# Designing a nanobody against Chlamydiales HPr

The target is the phosphocarrier protein HPr from Chlamydiales.

Target sequence: MKKFSFAVTVTSPQGLHTRPATFIVKLLKGFSSTVTFTFNGETVNAKSVMNILLLAADQNSKIEVTVEGSDADLLKESLIKVFEQGFMERCNGG

Starting nanobody, numbered sequentially along the chain: QVQLVESGGGLVQAGGSLRLSCAVSGRTSSIKLMGWFRQAPGKEREFVATILWREPYALYADSVKGRFTISRDTAKNMVFLQMNSLKIEDTALYYCAVAVRSKTLDAEDEAFYDYWGQGTQVTVSS

Here is the predicted structure of the unmutated complex.
């Protein structure tokens, strides 16, 4: 059972509002690992849209992600890509 | 510290409507979630609906979806539950609850909520 933490940065101009939160939850529900986000001393379940919205993480916020489970490495890879590519309406070449 | 007072309960015929209100006083600047739970006699308290204070994102129990609407007035520090198409099974003591801290629990879990009202009775008759 793997458990580790890593950081991601919110690049969305409007922060982690409903649209990026929904996208993140949809992605994370494809994994069996448990995953939490920590920001400003508050920790939330990242598989819940309501929980992500409670963080109130604005643009440039650094979020600590903690994952635990058999697919934690794959989860980390997928989540980092989403945050780096601006999981929102940034033009993806593709 | 936060205090909650529910109102609007009463006796109503099946198929009817009621609107519950919850007034919040005290340190209201820290409100994160406000929700409604209900407890029928002899049963565990169960989740009904909750709404995020910062923006109007709401969750509902499956048993009330399409019939109940939660809303809030942040200027008046009030939360409301509009209950339509009431059923006998909706008979319960309805509690208002507020969360002032984020937690790793689901927002449907009553342990997420820090302060509770005393409840208002809703009785649905045939």
């Amino acid at each position: 059972m793997k458990k580790f933490s890593f950081a991601v940065t919110v690049t969305s101009p409007q922060g982690l509002h409903t649209r990026p939160a929904t996208f993140i939850v949809k992605l994370l529900k494809g994994f069996s690992s448990t995953v939490t986000f920590t920001f400003n001393g508050e920790t939330v379940n990242a598989k819940s849209v309501m929980n992500i919205l409670l963080l109130a993480a604005d643009q440039n916020s650094k979020i600590e992600v903690t994952v635990e489970g058999s697919d934690a490495d794959l989860l980390k890879e997928s989540l980092i890509k989403v945050f780096e590519q601006g999981f929102m309406e940034r033009c993806n070449g593709g | 510290q936060v205090q909650l007072v529910e109102s609007g309960g009463g006796l109503v015929q099946a198929g009817g409507s009621l609107r519950l209100s919850c007034a919040v006083s005290g340190r209201t600047s820290s409100i994160k979630l406000m929700g409604w739970f209900r407890q029928a006699p002899g049963k565990e308290r169960e989740f009904v609906a909750t709404i995020l204070w910062r923006e109007p994102y709401a969750l509902y129990a499956d048993s009330v979806k399409g019939r109940f609407t939660i809303s809030r007035d942040t200027a008046k520090n009030m939360v409301f539950l509009q209950m339509n198409s009431l059923k006998i099974e909706d008979t319960a003591l309805y509690y208002c609850a507020v969360a002032v801290r984020s937690k790793t629990l689901d927002a449907e879990d009553e342990a997420f909520y820090d302060y509770w009202g005393q409840g208002t009775q809703v009785t649905v008759s045939s």

All structures and binding outcomes here come from computational prediction, and none has been measured in an assay.

## CDR2 and the target's helices

Trial 1 changes the binder's Leu52 to Phe and Tyr57 to His. Both original residues pack on target Met50 and Leu53, with Leu52 also reaching Leu54 and Tyr57 reaching Thr18 and Val49. Against the template (the best design so far), the pair is predicted to leave a much poorer binder. No reliable pose emerges. Phe may crowd this helical surface, or the smaller, more polar His may cover it poorly.

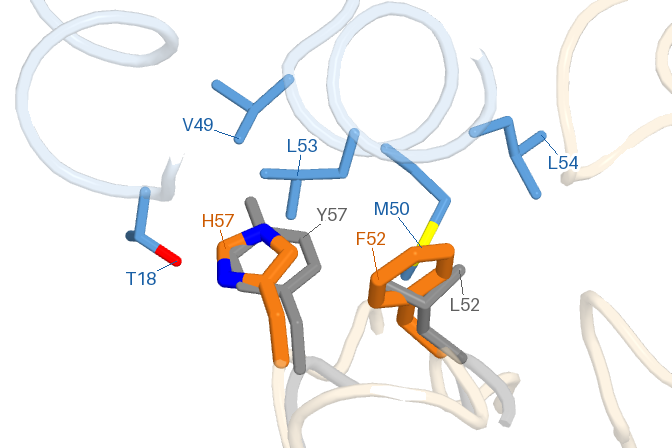
Leu52 to Phe and Tyr57 to His near target Met50, Leu53 and Leu54, with old side chains gray, new ones orange and target residues blue. Here and below, any dashes link polar atoms that lie close in one sampled model; the text follows the consensus of the predictions, so the two can differ.

Trial 2 changes Tyr57 to Arg and Ser102 to Arg, replacing that same ring and a CDR3 serine that hydrogen-bonds to target Glu42. The edits are predicted to be highly detrimental to binding. The complex has no dependable pose. Arg might seem a natural partner for Glu42, but it may be too long at 102, or too polar for the largely hydrophobic surface under 57.

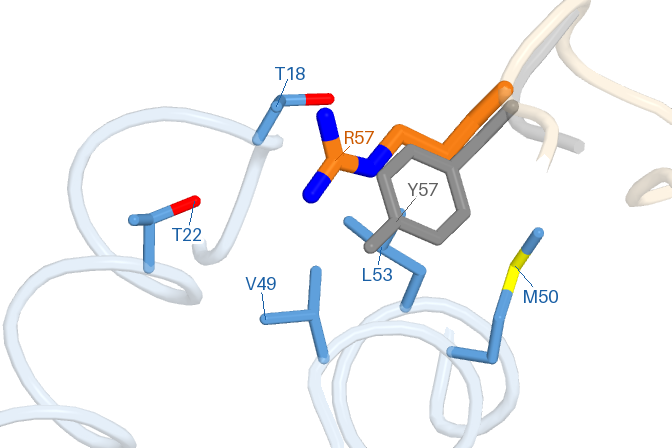
Tyr57 to Arg beside target Thr18, Val49, Met50 and Leu53.

Trial 3 combines Tyr57 to Lys, Ser102 to Ala and Leu105 to Tyr. Alongside the ring and serine, this replaces a leucine with a backbone hydrogen bond to target Asn51. Calculations indicate that the set disfavors complex formation. Ala102 has a backbone hydrogen bond with Glu42, Tyr105 keeps the Asn51 bond, and binder Asp106 gains one to target Asn45. Lys57, however, packs only on target Leu53, making lost ring coverage the likeliest cost.

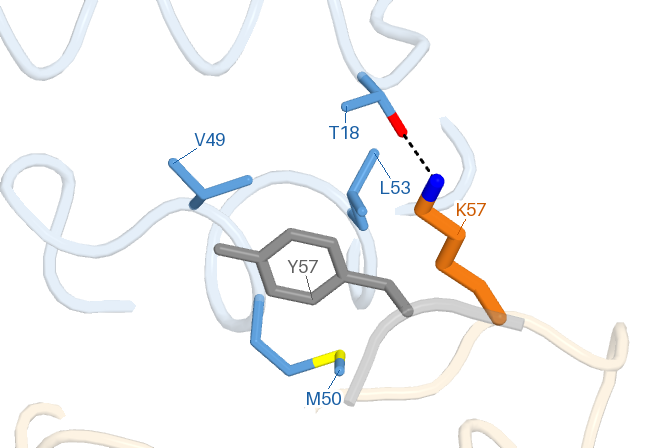
Tyr57 to Lys beside target Thr18, Val49, Met50 and Leu53.

## CDR3 and the target's strand

Trial 4 changes Leu33 to Arg, Ser102 to Ile and Thr104 to Gln. Leu33 rests on target Met50 and Leu54, while Ser102 and Thr104 line the target strand at Glu42, Thr43 and Val44. The predicted result is a poorer binder than the template. Its placement is uncertain, perhaps because of a charge against hydrophobic residues or extra bulk along the strand.

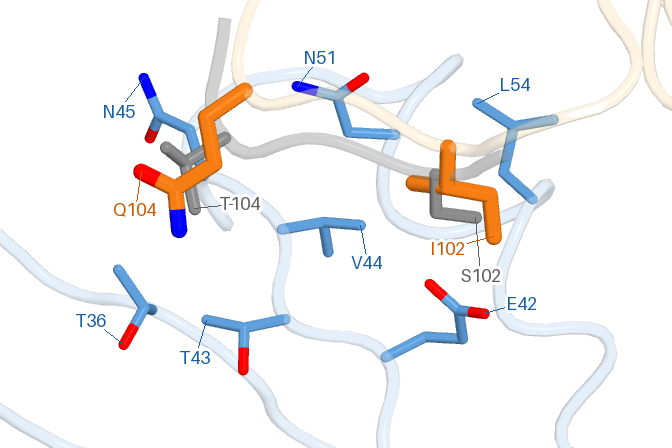
Ser102 to Ile and Thr104 to Gln near target Glu42, Thr43 and Val44.

Trial 5 changes Ile51 to Met, Thr104 to Ile and Leu105 to Met. These residues respectively graze target Met50, pack on Thr43 and Val44, and bond to Asn51. The edits are predicted to be detrimental to binding. Met105 keeps its bond and adds packing on Val44, and binder Met51 remains marginal, but Ile104 only brushes Thr43. Ser102 also loses Glu42, and binder Leu59 loses Met50, suggesting that the loops sit less snugly.

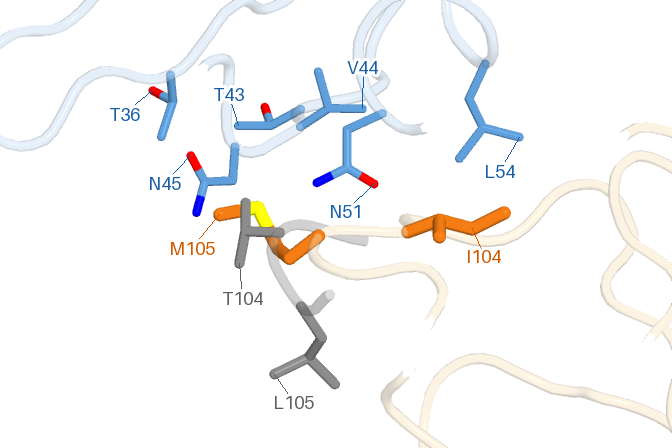
Thr104 to Ile and Leu105 to Met near target Thr43, Val44 and Asn51.

Trial 6 changes Ser102 to Ala and Thr104 to Asn, the residues lying against target Glu42, Thr43 and Val44. Calculations indicate that the pair favors complex formation, and it becomes the template. Ala102 has a backbone hydrogen bond with Glu42 and packs on both Glu42 and target Leu54. Asn104 pairs backbone to backbone with Thr43, packs on Val44 and bonds to the backbone of target Asn45. Strands offer regularly spaced backbone donors and acceptors, and the loop probably now uses them better, although neither edit is tested alone.

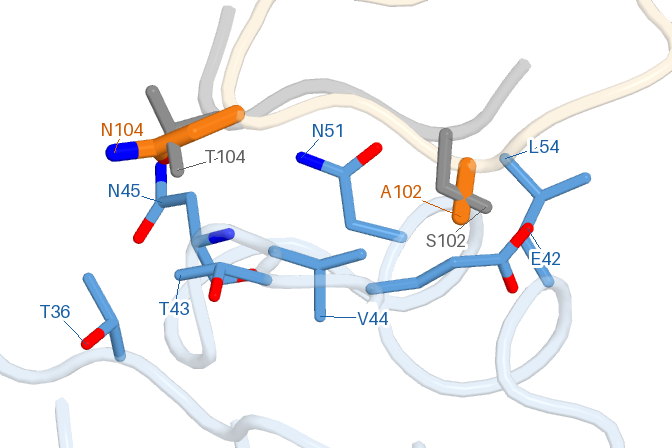
Ser102 to Ala and Thr104 to Asn near target Glu42, Thr43, Val44, Asn45 and Leu54.

## Around target Met50 and Leu54

Trial 7 changes Leu52 to Pro, Glu55 to Val and Lys103 to Arg. Leu52 packs on target Met50, Leu53 and Leu54, Glu55 hydrogen-bonds to Thr18, and Lys103 skims Thr43, Val44 and Asn51. Against the template, the trio is predicted to give a better binder, and all three edits carry forward.

Pro52 keeps Met50 and Leu54, while Val55 and Arg103 make only glancing contact. Asn104 gains packing on target Asn45, but the Thr18 bond goes, as does binder Arg54's contact with target Ala56. The contacts do not readily explain the gain, though proline might stiffen CDR2 in a useful shape.

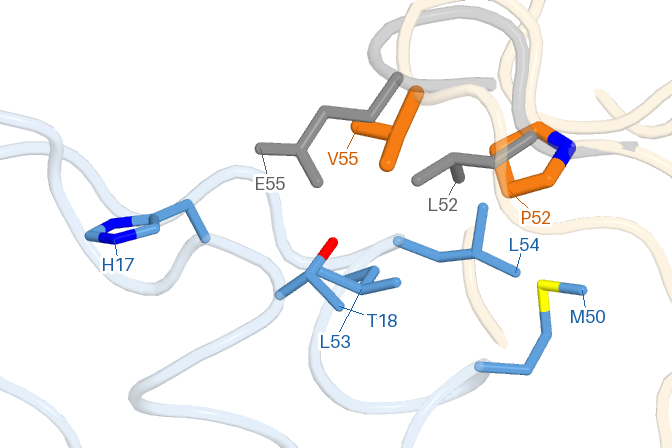
Leu52 to Pro and Glu55 to Val near target Thr18, Met50, Leu53 and Leu54.

Trial 8 changes Leu59 to Phe and Phe112 to Ile, at residues that pack on target Met50 and Leu54 respectively. The edits are predicted to be strongly detrimental to binding. No trustworthy pose is found. Both side chains stay hydrophobic, so shape probably matters at one or both sites.

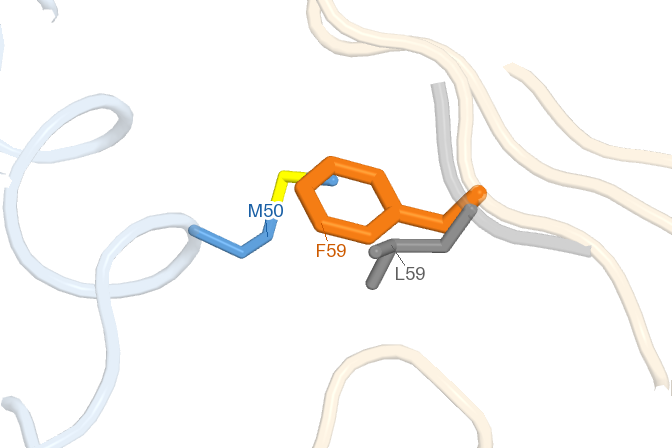
Leu59 to Phe beside target Met50, with the variant laid onto the earlier design's pose.

Trial 9 changes Leu33 to His, Leu59 to Ile and Ala102 to Ser. Both leucines touch target Met50, Leu33 and Ala102 touch Leu54, and Ala102 also holds Glu42. Calculations indicate that the set heavily disfavors complex formation, with no settled pose. The starting design accommodates Ser102, so suspicion falls more on the polar ring at 33 or the altered branching at 59.

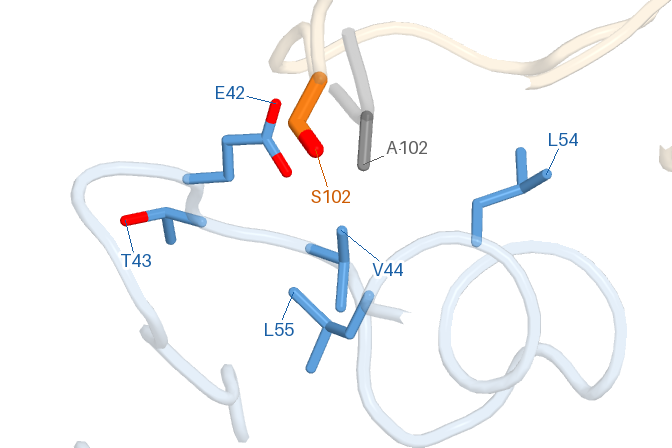
Ala102 to Ser near target Glu42 and Leu54, with the variant laid onto the earlier design's pose.

Trial 10 changes Tyr57 to Phe, Val100 to Lys and Phe112 to Leu. Tyr57 covers target Thr18, Val49, Met50 and Leu53, Val100 grazes Glu42, and Phe112 packs on Leu54. The predicted result is a far poorer binder than the template. Phe57 keeps all of the tyrosine's packing partners, whereas neither Lys100 nor Leu112 holds a steady contact. Leucine may be too short to reach Leu54, though the new charge or missing hydroxyl could contribute.

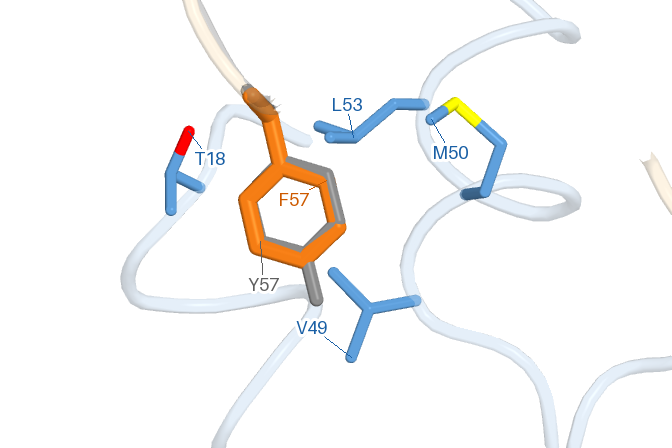
Tyr57 to Phe against target Thr18, Val49, Met50 and Leu53.

## Polar contacts and their neighbors

Trial 11 changes Lys32 to Tyr and Val55 to Gln. Lys32 forms a salt bridge with target Glu42 and a hydrogen bond to the backbone of Leu54, while Val55 only brushes Thr18 and Leu53. The pair is predicted to be very detrimental to binding. The model cannot place the binder with confidence. Tyrosine cannot form the salt bridge, which makes it the likelier cause.

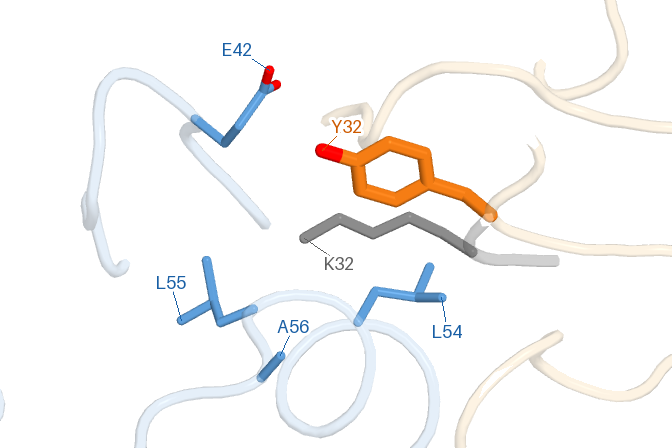
Lys32 to Tyr near target Glu42 and Leu54.

Trial 12 changes Val55 to Phe and Asn104 to Val, replacing that lightly engaged valine and the asparagine bonded to target Thr43 and Asn45. Calculations indicate that the edits disfavor complex formation. Phe55 packs on target His17 and Leu53, and binder Arg54 regains Ala56. Val104 packs on Thr43 and Val44 but makes neither hydrogen bond, a loss that seems to outweigh the added packing.

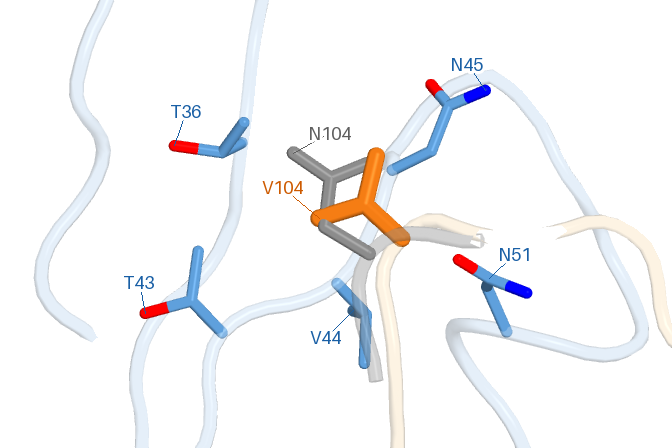
Asn104 to Val beside target Thr43, Val44 and Asn45.

Trial 13 changes Tyr57 to Lys, Leu59 to Gln and Ala102 to Glu. The first two cover the target patch around Met50, and Ala102 sits against Glu42 and Leu54. Against the template, the set is predicted to leave a much poorer binder. No convincing pose results. Polar groups now replace hydrophobic cover, and Glu102 may also repel Glu42.

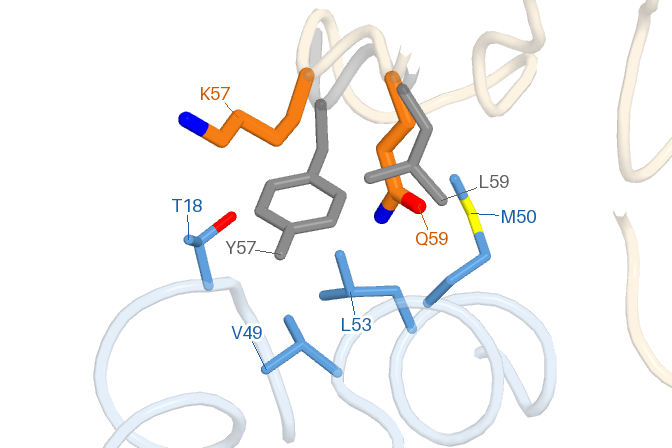
Tyr57 to Lys and Leu59 to Gln near target Met50 and Leu53, with the variant laid onto the earlier design's pose.

Trial 14 changes Lys32 to Asn, Leu33 to Tyr and Phe112 to Trp. All three originals contact target Leu54, with Lys32 also pairing with Glu42 and Leu33 touching Met50. The edits are predicted to be severely detrimental to binding, and the pose is unresolved. Asn lacks lysine's charge and reach, and two larger side chains may crowd Leu54.

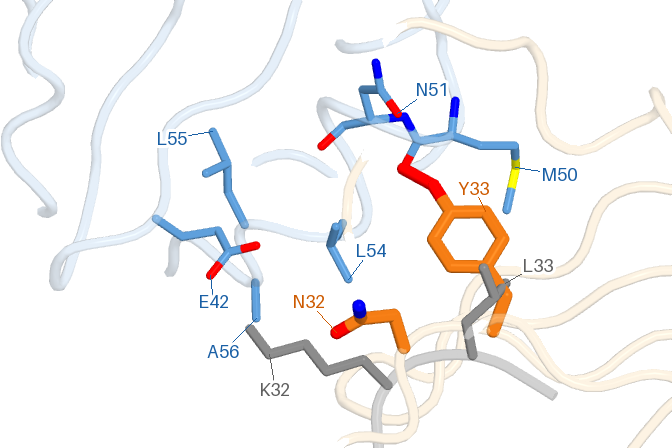
Lys32 to Asn and Leu33 to Tyr near target Glu42, Met50 and Leu54.

Trial 15 changes Leu59 to His and Arg103 to Glu. Leu59 packs on target Met50, while Arg103 only skims Thr43, Val44 and Asn51. Calculations indicate that the pair strongly disfavors complex formation. There is no reliable pose to inspect. His may suit Met50 poorly, or the reversed charge may be unwelcome near the strand carrying target Glu42.

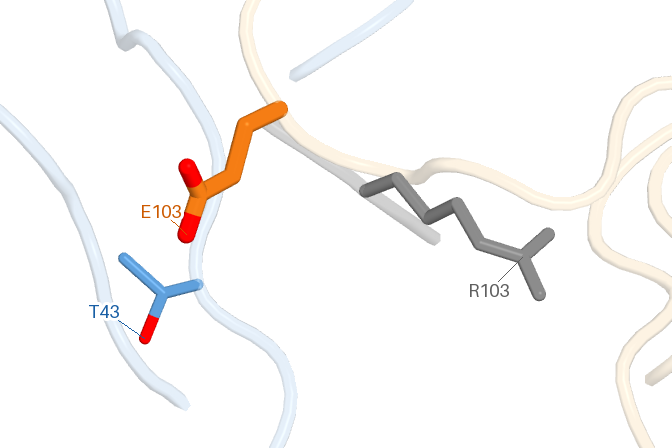
Arg103 to Glu beside target Thr43.

Trial 16 changes Asn104 to Ala and Ala107 to Pro. Asn104 engages target Thr43, Val44 and Asn45, and Ala107 grazes Met50. The predicted result is a far poorer binder than the template. Pro107 packs on Met50, and Ala104 keeps the Thr43 backbone bond and Val44 packing but loses Asn45. The missing amide is a plausible cause, although proline could also strain CDR3.

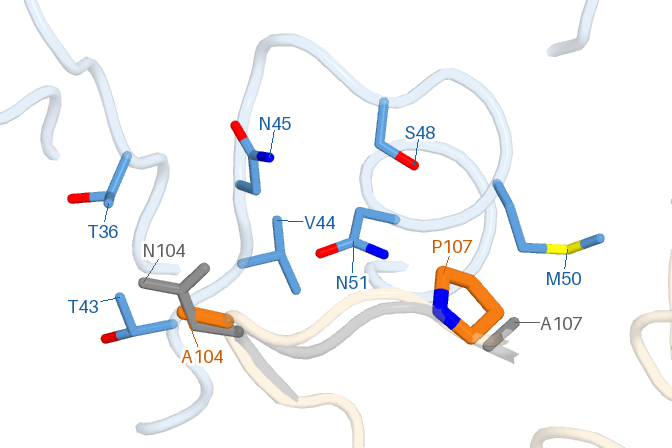
Asn104 to Ala and Ala107 to Pro near target Thr43, Val44, Asn45 and Met50.

## What the target wants from a binder

The best design comes from trial 7 and carries Leu52 to Pro, Glu55 to Val, Ser102 to Ala, Lys103 to Arg and Thr104 to Asn. It has a confidently modelled interface and is predicted to bind far better than the starting nanobody.

Final sequence: QVQLVESGGGLVQAGGSLRLSCAVSGRTSSIKLMGWFRQAPGKEREFVATIPWRVPYALYADSVKGRFTISRDTAKNMVFLQMNSLKIEDTALYYCAVAVRARNLDAEDEAFYDYWGQGTQVTVSS

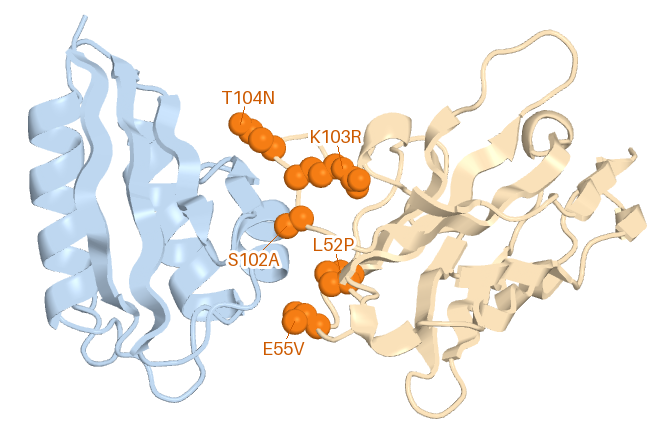
The whole final complex, with the target pale blue, the binder pale orange and side chains that differ from the start as orange spheres.

On the target's helical patch around Met50, Leu53 and Leu54, the predictions favor closely fitted hydrophobic cover. The binder supplies this with leucines at 33 and 59, a compact proline at 52, and aromatic rings at 57 and 112.

Along the target strand from Glu42 to Asn45, they favor polar pairing: Lys32 for the salt bridge, a small residue at 102, and Asn104 for hydrogen bonds to the backbone. Binder position 105 adds a backbone bond to target Asn51 that survives with Leu, Tyr or Met.

Since every trial combines edits, preferences at single positions remain inferences. The predictions favor keeping charged or polar replacements off the hydrophobic patch and avoiding changes of shape at 33, 59 and 112. They also argue against removing Lys32 or Asn104, putting bulk at 102, or placing acidic residues at 102 or 103.